Engineer: The target is 2',3'-cyclic-nucleotide 3'-phosphodiesterase from Trichosporon asahii var. asahii.

Target sequence: MFGQNKPRSYAIWAIPDKDDERALHEAMGAVGAAFPPHVTILRPSGPLSSDPERMVDLVHRAMDATMLQRAVVEPDVGGEGGSKPADAPMSESDTQAVLCPVDPRSAASLVAMRTALCQISGDEALPYAPHMTLLYGDLPQQQRQAAAAAAASALEWPRSVTVSEVAVAATDGAPNSWEIVSRIKLQ

Starting binder: MTREEFKEQTFREAEEYYKNDPEKAEFVRRIKRGEIPDFDELDAAGLDRKEENPLLVVLAIRLLEKAQ

Predicted starting complex, target first:
Amino acid sequence: MFGQNKPRSYAIWAIPDKDDERALHEAMGAVGAAFPPHVTILRPSGPLSSDPERMVDLVHRAMDATMLQRAVVEPDVGGEGGSKPADAPMSESDTQAVLCPVDPRSAASLVAMRTALCQISGDEALPYAPHMTLLYGDLPQQQRQAAAAAAASALEWPRSVTVSEVAVAATDGAPNSWEIVSRIKLQ
Amino acid sequence: MTREEFKEQTFREAEEYYKNDPEKAEFVRRIKRGEIPDFDELDAAGLDRKEENPLLVVLAIRLLEKAQ
Repeated sequence: MFGQNKPRSYAIWAIPDKDDERALHEAMGAVGAAFPPHVTILRPSGPLSSDPERMVDLVHRAMDATMLQRAVVEPDVGGEGGSKPADAPMSESDTQAVLCPVDPRSAASLVAMRTALCQISGDEALPYAPHMTLLYGDLPQQQRQAAAAAAASALEWPRSVTVSEVAVAATDGAPNSWEIVSRIKLQ
Repeated sequence: MTREEFKEQTFREAEEYYKNDPEKAEFVRRIKRGEIPDFDELDAAGLDRKEENPLLVVLAIRLLEKAQ
């Protein structure tokens, strides 16, 4: 679509602390990725998805409801979801070339936060499989496997990652254009 | 939304979700009473960790309470 201005679309992300962010950026650089490391908590649908001020308010309300604090999650590259076959029928999953699942048992804070966000906003919460994407791209299977191997070599996995912020991020467009527009520190 | 309202609604949603699954409904009732089922029990009952969010959410609430 050309010549049309669309409202920007936003997502709510869990953000690593600075040390973990730096280490993840180095691993992502090894596979050619250039976007902020994050775990998506919620991509709202409907009018909320283009209203970052309301999303900040939503985050604060959900943080109050869950008592969300700094938490450790354990993404693991090289698990079964690190890359998918090119012939998979799910088109959105085909764009995630290197995927690090997070065990929901270790991500109780993110699961609770997403649930609160959805209860307050009215979005449908389920299902939720927390993960950290290290690389996006519709790549042939051999390239996805090579990227996963490079990421697996760049850090020790599973990695304990401290989540220190919740962010509202603009996610309209290619991953290298994504930017965080608001950061809310966790205690 | 208050913390108690969040918890009440979350358990209500899980109860509704599993109303036709007696085994998982019983796990929700045990968690509501304050139990934290062993993950081996949950795995034996066929918990799909990627797809059983309502059960995992009520479990997450109890795990977070225990950690505090």

Analyst: All structures and binding effects here are computational predictions, not experimental measurements.

Engineer: Would E13Y, N53F and V57F in the binder be considered affinity-maturing?

Analyst: No, predicted affinity erodes sharply. Binder Val57, in helix 4, rests against target Val111 and Thr115, while Glu13 and Asn53 make little or no contact. The new design finds no reliable placement. Phenylalanine may crowd position 57, but these changes can't be judged separately.

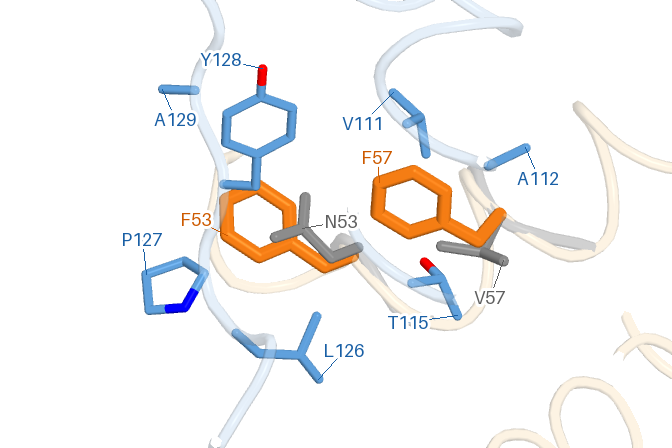
V57F and N53F are overlaid on the parent pose near target Val111, Thr115 and Tyr128, with old side chains gray, new ones orange and target residues blue. Dashes in these pictures mark polar contacts in a single prediction; the text follows the consensus of the predictions, so the two can differ.

Engineer: How does L56P alter the interaction?

Analyst: The predicted interaction is diminished. Binder Leu56 lies against target Pro104, and with proline the docking becomes uncertain. Proline probably shortens that hydrophobic reach and, lacking a backbone NH, may disturb helix 4.

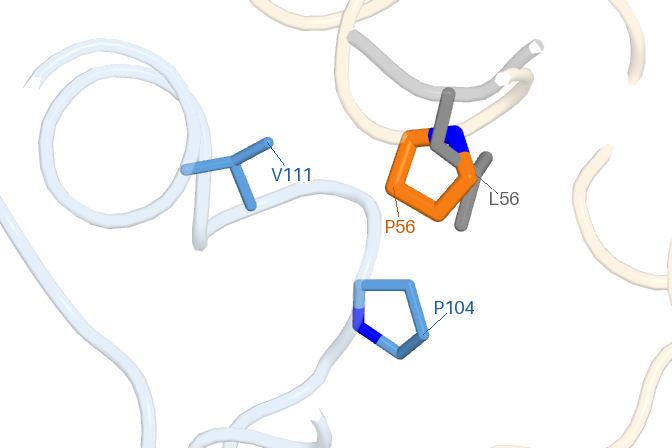
L56P is shown with target Pro104 and Val111.

Engineer: Is binding gained or reduced with T10M, E51K and V57K?

Analyst: Reduced, in the prediction, with no dependable pose. Methionine can't reproduce binder Thr10's hydrogen bond to target Gln119, and Lys57 brings charge toward target Val111. Either could hurt, as could reversing binder Glu51, a loop residue grazing target Pro127.

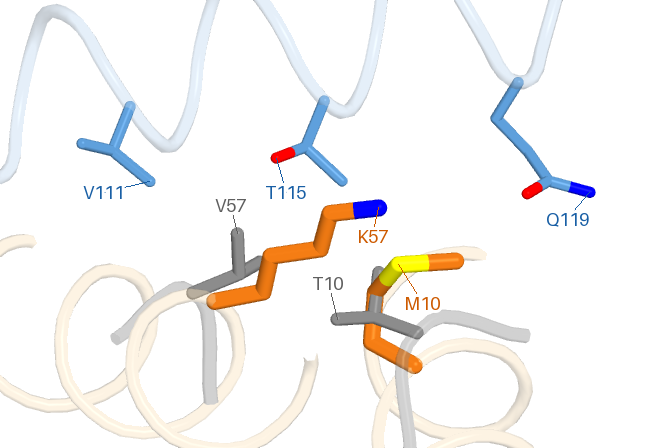
V57K and T10M are shown with target Val111, Thr115 and Gln119.

Engineer: Tell me if V57W alone compromises binding.

Analyst: Yes, predicted binding is badly compromised, and the binder's placement is unresolved. Where valine fits against target Val111 and Thr115, tryptophan's double ring is probably too large.

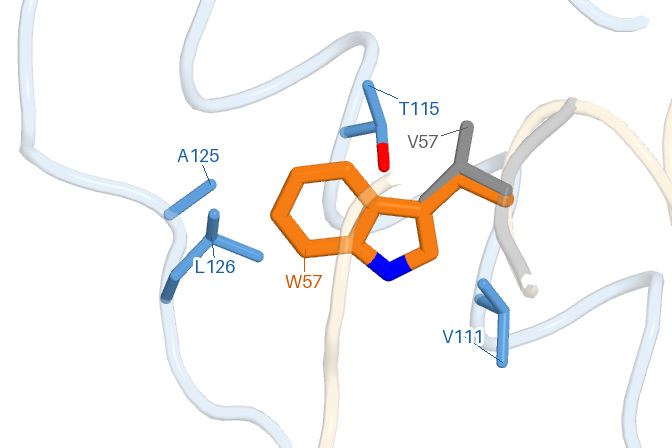
V57W is overlaid on the parent pose near target Val111, Thr115 and Leu126.

Engineer: If R3I, Q9T and Q68I were made, would binding suffer?

Analyst: Yes, it is expected to suffer, and no clear pose emerges. In helix 1, binder Arg3 touches target Ala65 and Met67, and Gln9 meets target Gln119. The binder's terminal Gln68 only brushes target Met67. Shorter, branched replacements may not reach these partners, though no single change is isolated.

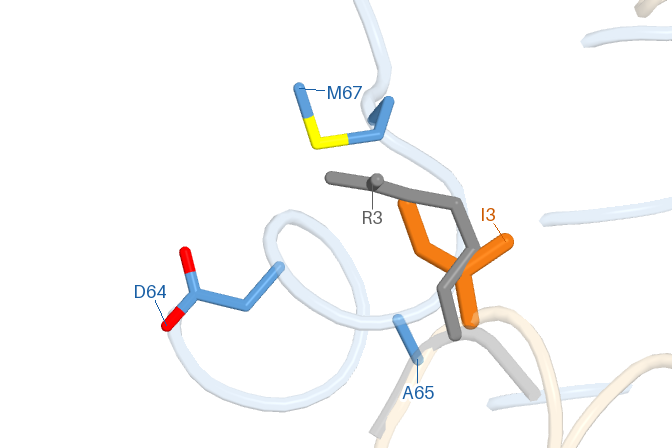
R3I is shown with target Asp64, Ala65 and Met67.

Engineer: Would V57L, A60E and Q68S mature affinity?

Analyst: No, computed affinity drops steeply, and the docking is unreliable. Binder Ala60 sits against target Ala108 and Val111, where glutamate would plausibly bury a charge. The larger Leu57 or the shortened terminal residue could also contribute.

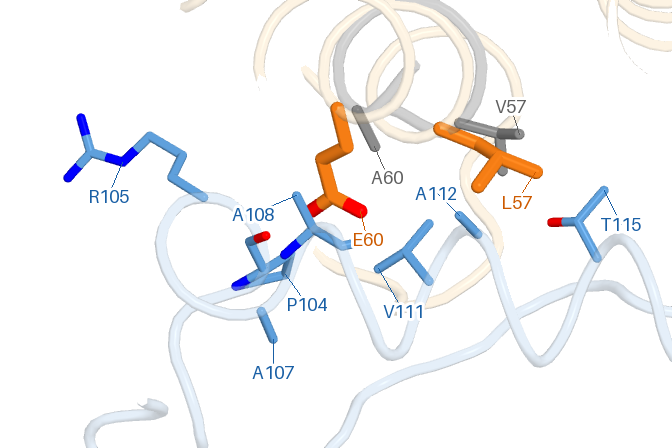
A60E and V57L are overlaid on the parent pose near target Ala108, Val111 and Thr115.

Engineer: What does R49Q do to the interaction?

Analyst: It enhances the predicted interaction. Binder Arg49, in a loop, presses against the equally positive target Arg105. Neutral glutamine makes no steady contact here, but probably relieves that repulsion. Target Arg105 gains a salt bridge with binder Asp43 and contact with binder Leu56, while binder Glu52 reaches target Val111. This becomes the parent sequence.

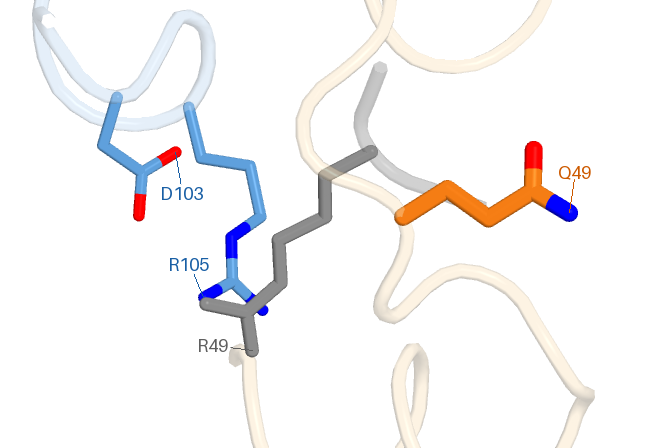
R49Q is shown with target Asp103 and Arg105.

Engineer: Do R3Y, E51K and V57W gain or reduce binding?

Analyst: They greatly reduce predicted binding, leaving no trustworthy pose. Binder Arg3's contacts with target Ala65 and Met67 are at stake, as is binder Glu51's with target Pro127. Tryptophan at 57 is already harmful alone in the starting binder, so it may be explanation enough.

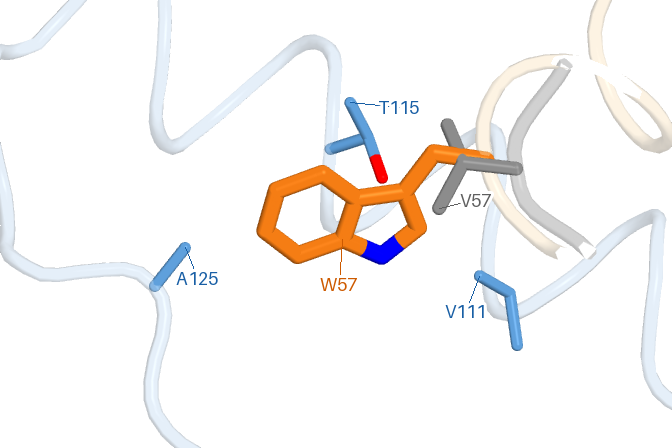
V57W is shown with target Val111, Thr115 and Ala125.

Engineer: Does L64F compromise binding?

Analyst: Yes, severely, according to the prediction. Binder Leu64, in helix 4, nestles against target Ala108 and Ser109, whereas the phenylalanine design has no settled position. A rigid ring probably fits poorly against this closely approaching target helix.

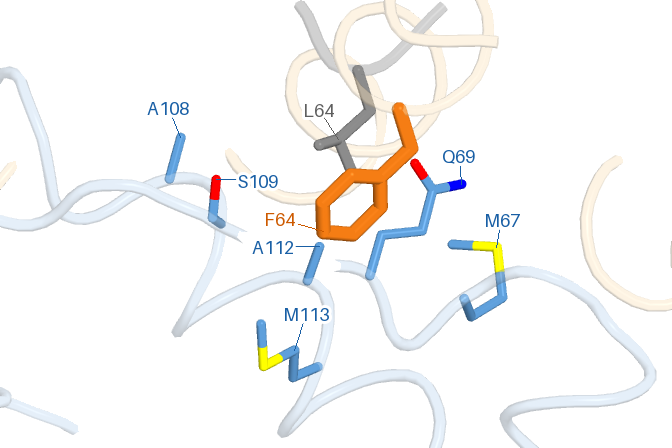
L64F is shown with target Ala108, Ser109 and Ala112.

Engineer: With Q9Y, E52A and V57N, would binding suffer?

Analyst: No, predicted binding actually improves greatly. Binder Asn57 trades valine's nonpolar contacts for a hydrogen bond to target Thr115. Binder Ala52 gives up glutamate's hydrogen bond to that threonine, but still touches target Val111 and Tyr128 and keeps its backbone hydrogen bond with the latter. Binder Tyr9 only skims target Gln119, which Gln9 rested against.

Elsewhere, binder Phe39, Leu56 and Leu64 gain contact with target Ser106, Pro104 and Ala112, respectively. Asparagine may be a better partner for the threonine hydroxyl, but this design alone can't assign credit. All three changes enter the parent sequence.

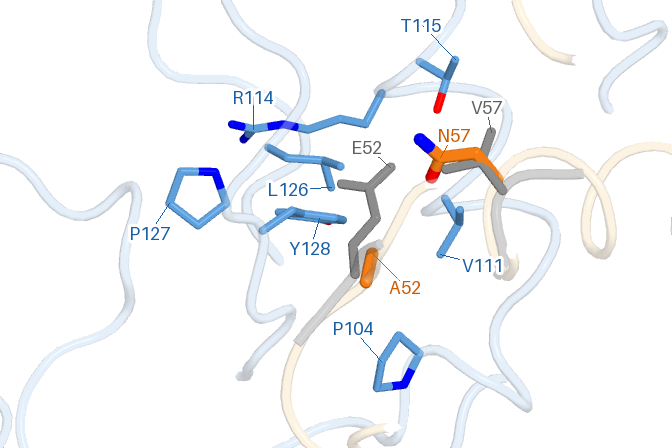
E52A and V57N are shown with target Val111, Thr115 and Tyr128.

Engineer: Would D40E count as affinity-maturing?

Analyst: No, predicted affinity stays about flat. Neither acid at this helix 3 position holds a steady target contact. Binder Gln49 gains a hydrogen bond to target Arg105, while binder Phe39 leaves target Ser106 and binder Asn57 loses its bond to target Thr115. These shifts may offset each other, and the parent keeps Asp40.

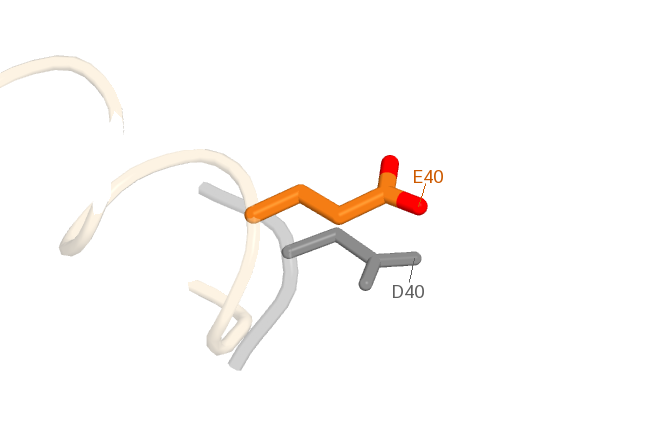
D40E is shown with no target residue close enough to draw.

Engineer: State how T10Q alters the interaction.

Analyst: The modelled interaction is greatly diminished, although glutamine, like threonine, hydrogen-bonds to target Gln119. Binder Phe39, Pro54 and Leu56 lose contact with target Ser106, Leu126 and Pro104, respectively. The longer side chain may keep its bond at the cost of shifting the binder.

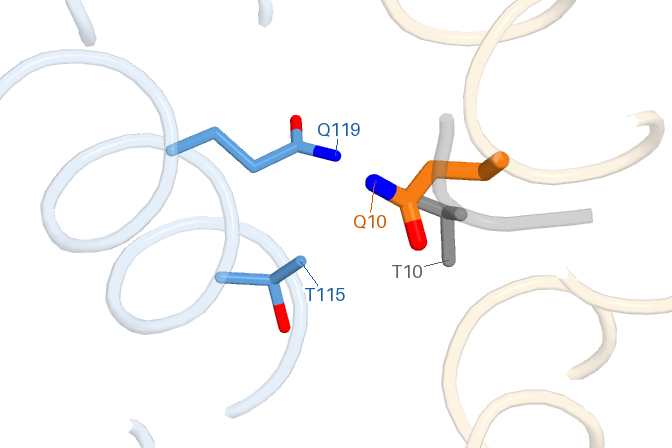
T10Q is shown with target Thr115 and Gln119.

Engineer: Is binding gained or reduced with the reversion N57V?

Analyst: Much reduced, computationally. Valine touches target Thr115 but can't hydrogen-bond to it. Binder Phe6 also loses target Ala112 and Gln119, and binder Thr10 loses its bond to the latter. This isolates asparagine's value in this parent. Since D40E drops the Thr115 bond without a predicted penalty, asparagine may also help by letting helix 1 seat properly.

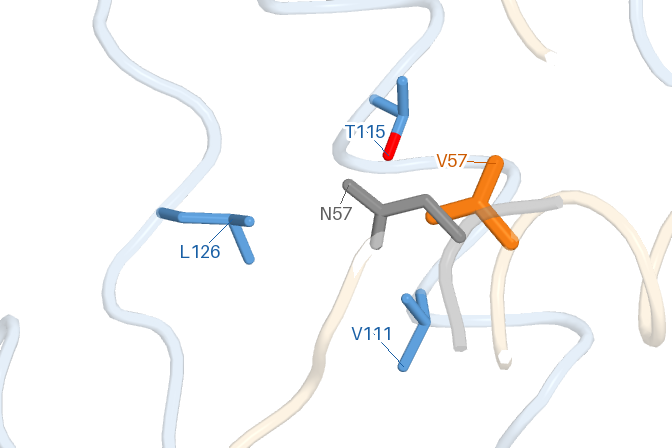
N57V is shown with target Val111, Thr115 and Leu126.

Engineer: Tell me if M1T, R3Y and L47P compromise binding.

Analyst: Yes, predicted binding is heavily compromised, with no credible docking. Binder Met1 covers target Ala116, Gln119 and Ile120, which threonine may be too short to do. Replacing binder Arg3 beside target Met67, or stiffening the binder loop where Leu47 grazes target Arg105, could also matter.

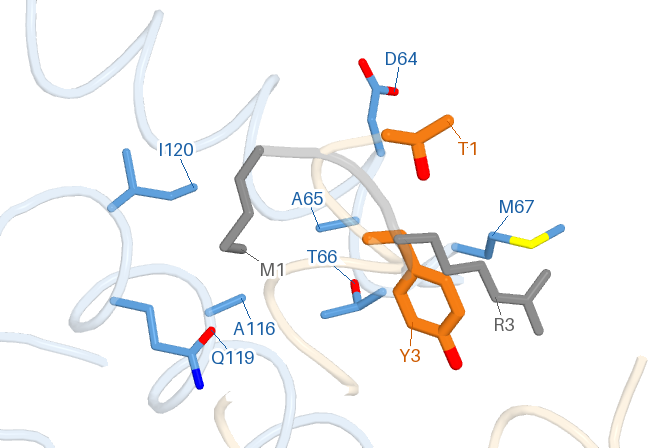
R3Y and M1T are overlaid on the parent pose near target Ala65, Met67, Gln119 and Ile120.

Engineer: If P54A were made, would binding suffer?

Analyst: Yes, the predicted loss is large, and the pose becomes doubtful. Binder Pro54 touches target Leu126. That contact hardly explains so much, so proline's rigidity may also help shape the start of helix 4.

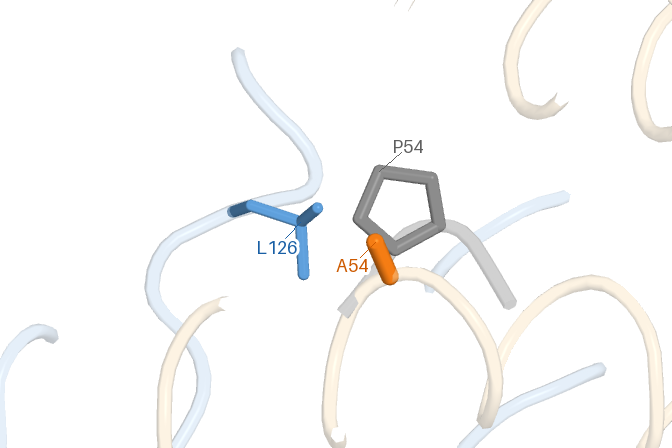
P54A is overlaid on the parent pose near target Leu126.

Engineer: Is F6L an affinity-maturing change?

Analyst: No, it strongly erodes predicted affinity. Binder Phe6 spans target Ala65, Thr66, Ala112, Thr115, Ala116 and Gln119, while leucine retains only Ala65, Thr115 and Ala116. Binder Arg3, Thr10 and Gln49 also lose their links to target Ala65, Gln119 and Arg105, respectively. The broad ring appears to anchor helix 1.

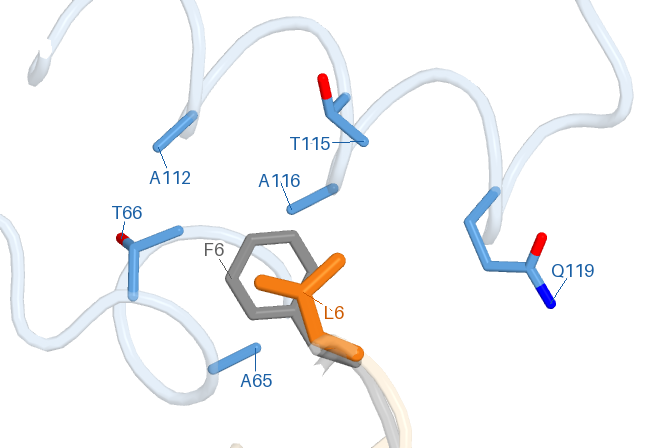
F6L is shown with target Ala65, Thr66, Ala112, Thr115, Ala116 and Gln119.

Engineer: How do R3Y, D40E and L63R alter the interaction?

Analyst: The predicted interaction is much diminished, with no convincing placement. D40E alone is about neutral, so suspicion falls on the others. Binder Leu63 rests on target Ala108, and arginine there might repel target Arg105. R3Y appears only in designs that fare poorly, but never alone.

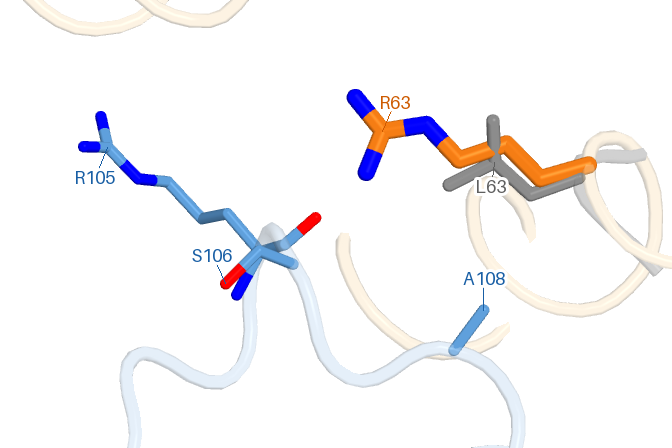
L63R is overlaid on the parent pose near target Arg105, Ser106 and Ala108.

Engineer: Which design is best overall, and what does this target want?

Analyst: The best carries Q9Y, R49Q, E52A and V57N, with a confidently modelled interface and far better predicted binding than the start.

Final binder: MTREEFKEYTFREAEEYYKNDPEKAEFVRRIKRGEIPDFDELDAAGLDQKEANPLLNVLAIRLLEKAQ

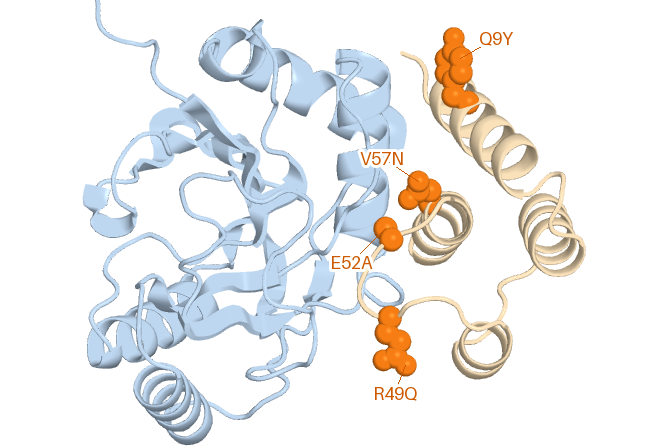
The final complex shows the target in pale blue, the binder in pale orange and side chains that differ from the start as orange spheres.

Analyst: The predictions favor a close fit along the target helix spanning Ala108 to Ile120. In binder helix 1, that means aromatic Phe6 and short, polar Thr10 facing target Gln119. In helix 4, it means Pro54, leucines at 56 and 64, and compact, polar Asn57 facing target Thr115. Binder Met1, Arg3, Ala60 and Leu63 also make contacts, though none is changed alone.

Near target Arg105, the predictions favor neutral binder Gln49, with binder Asp43 supplying a salt bridge. Binder position 52 holds target Tyr128 through its backbone, so alanine seems sufficient. They disfavor positive charge at binder position 49, bulky rings at 57 or 64, proline at 56, a smaller side chain at 6 and a longer one at 10.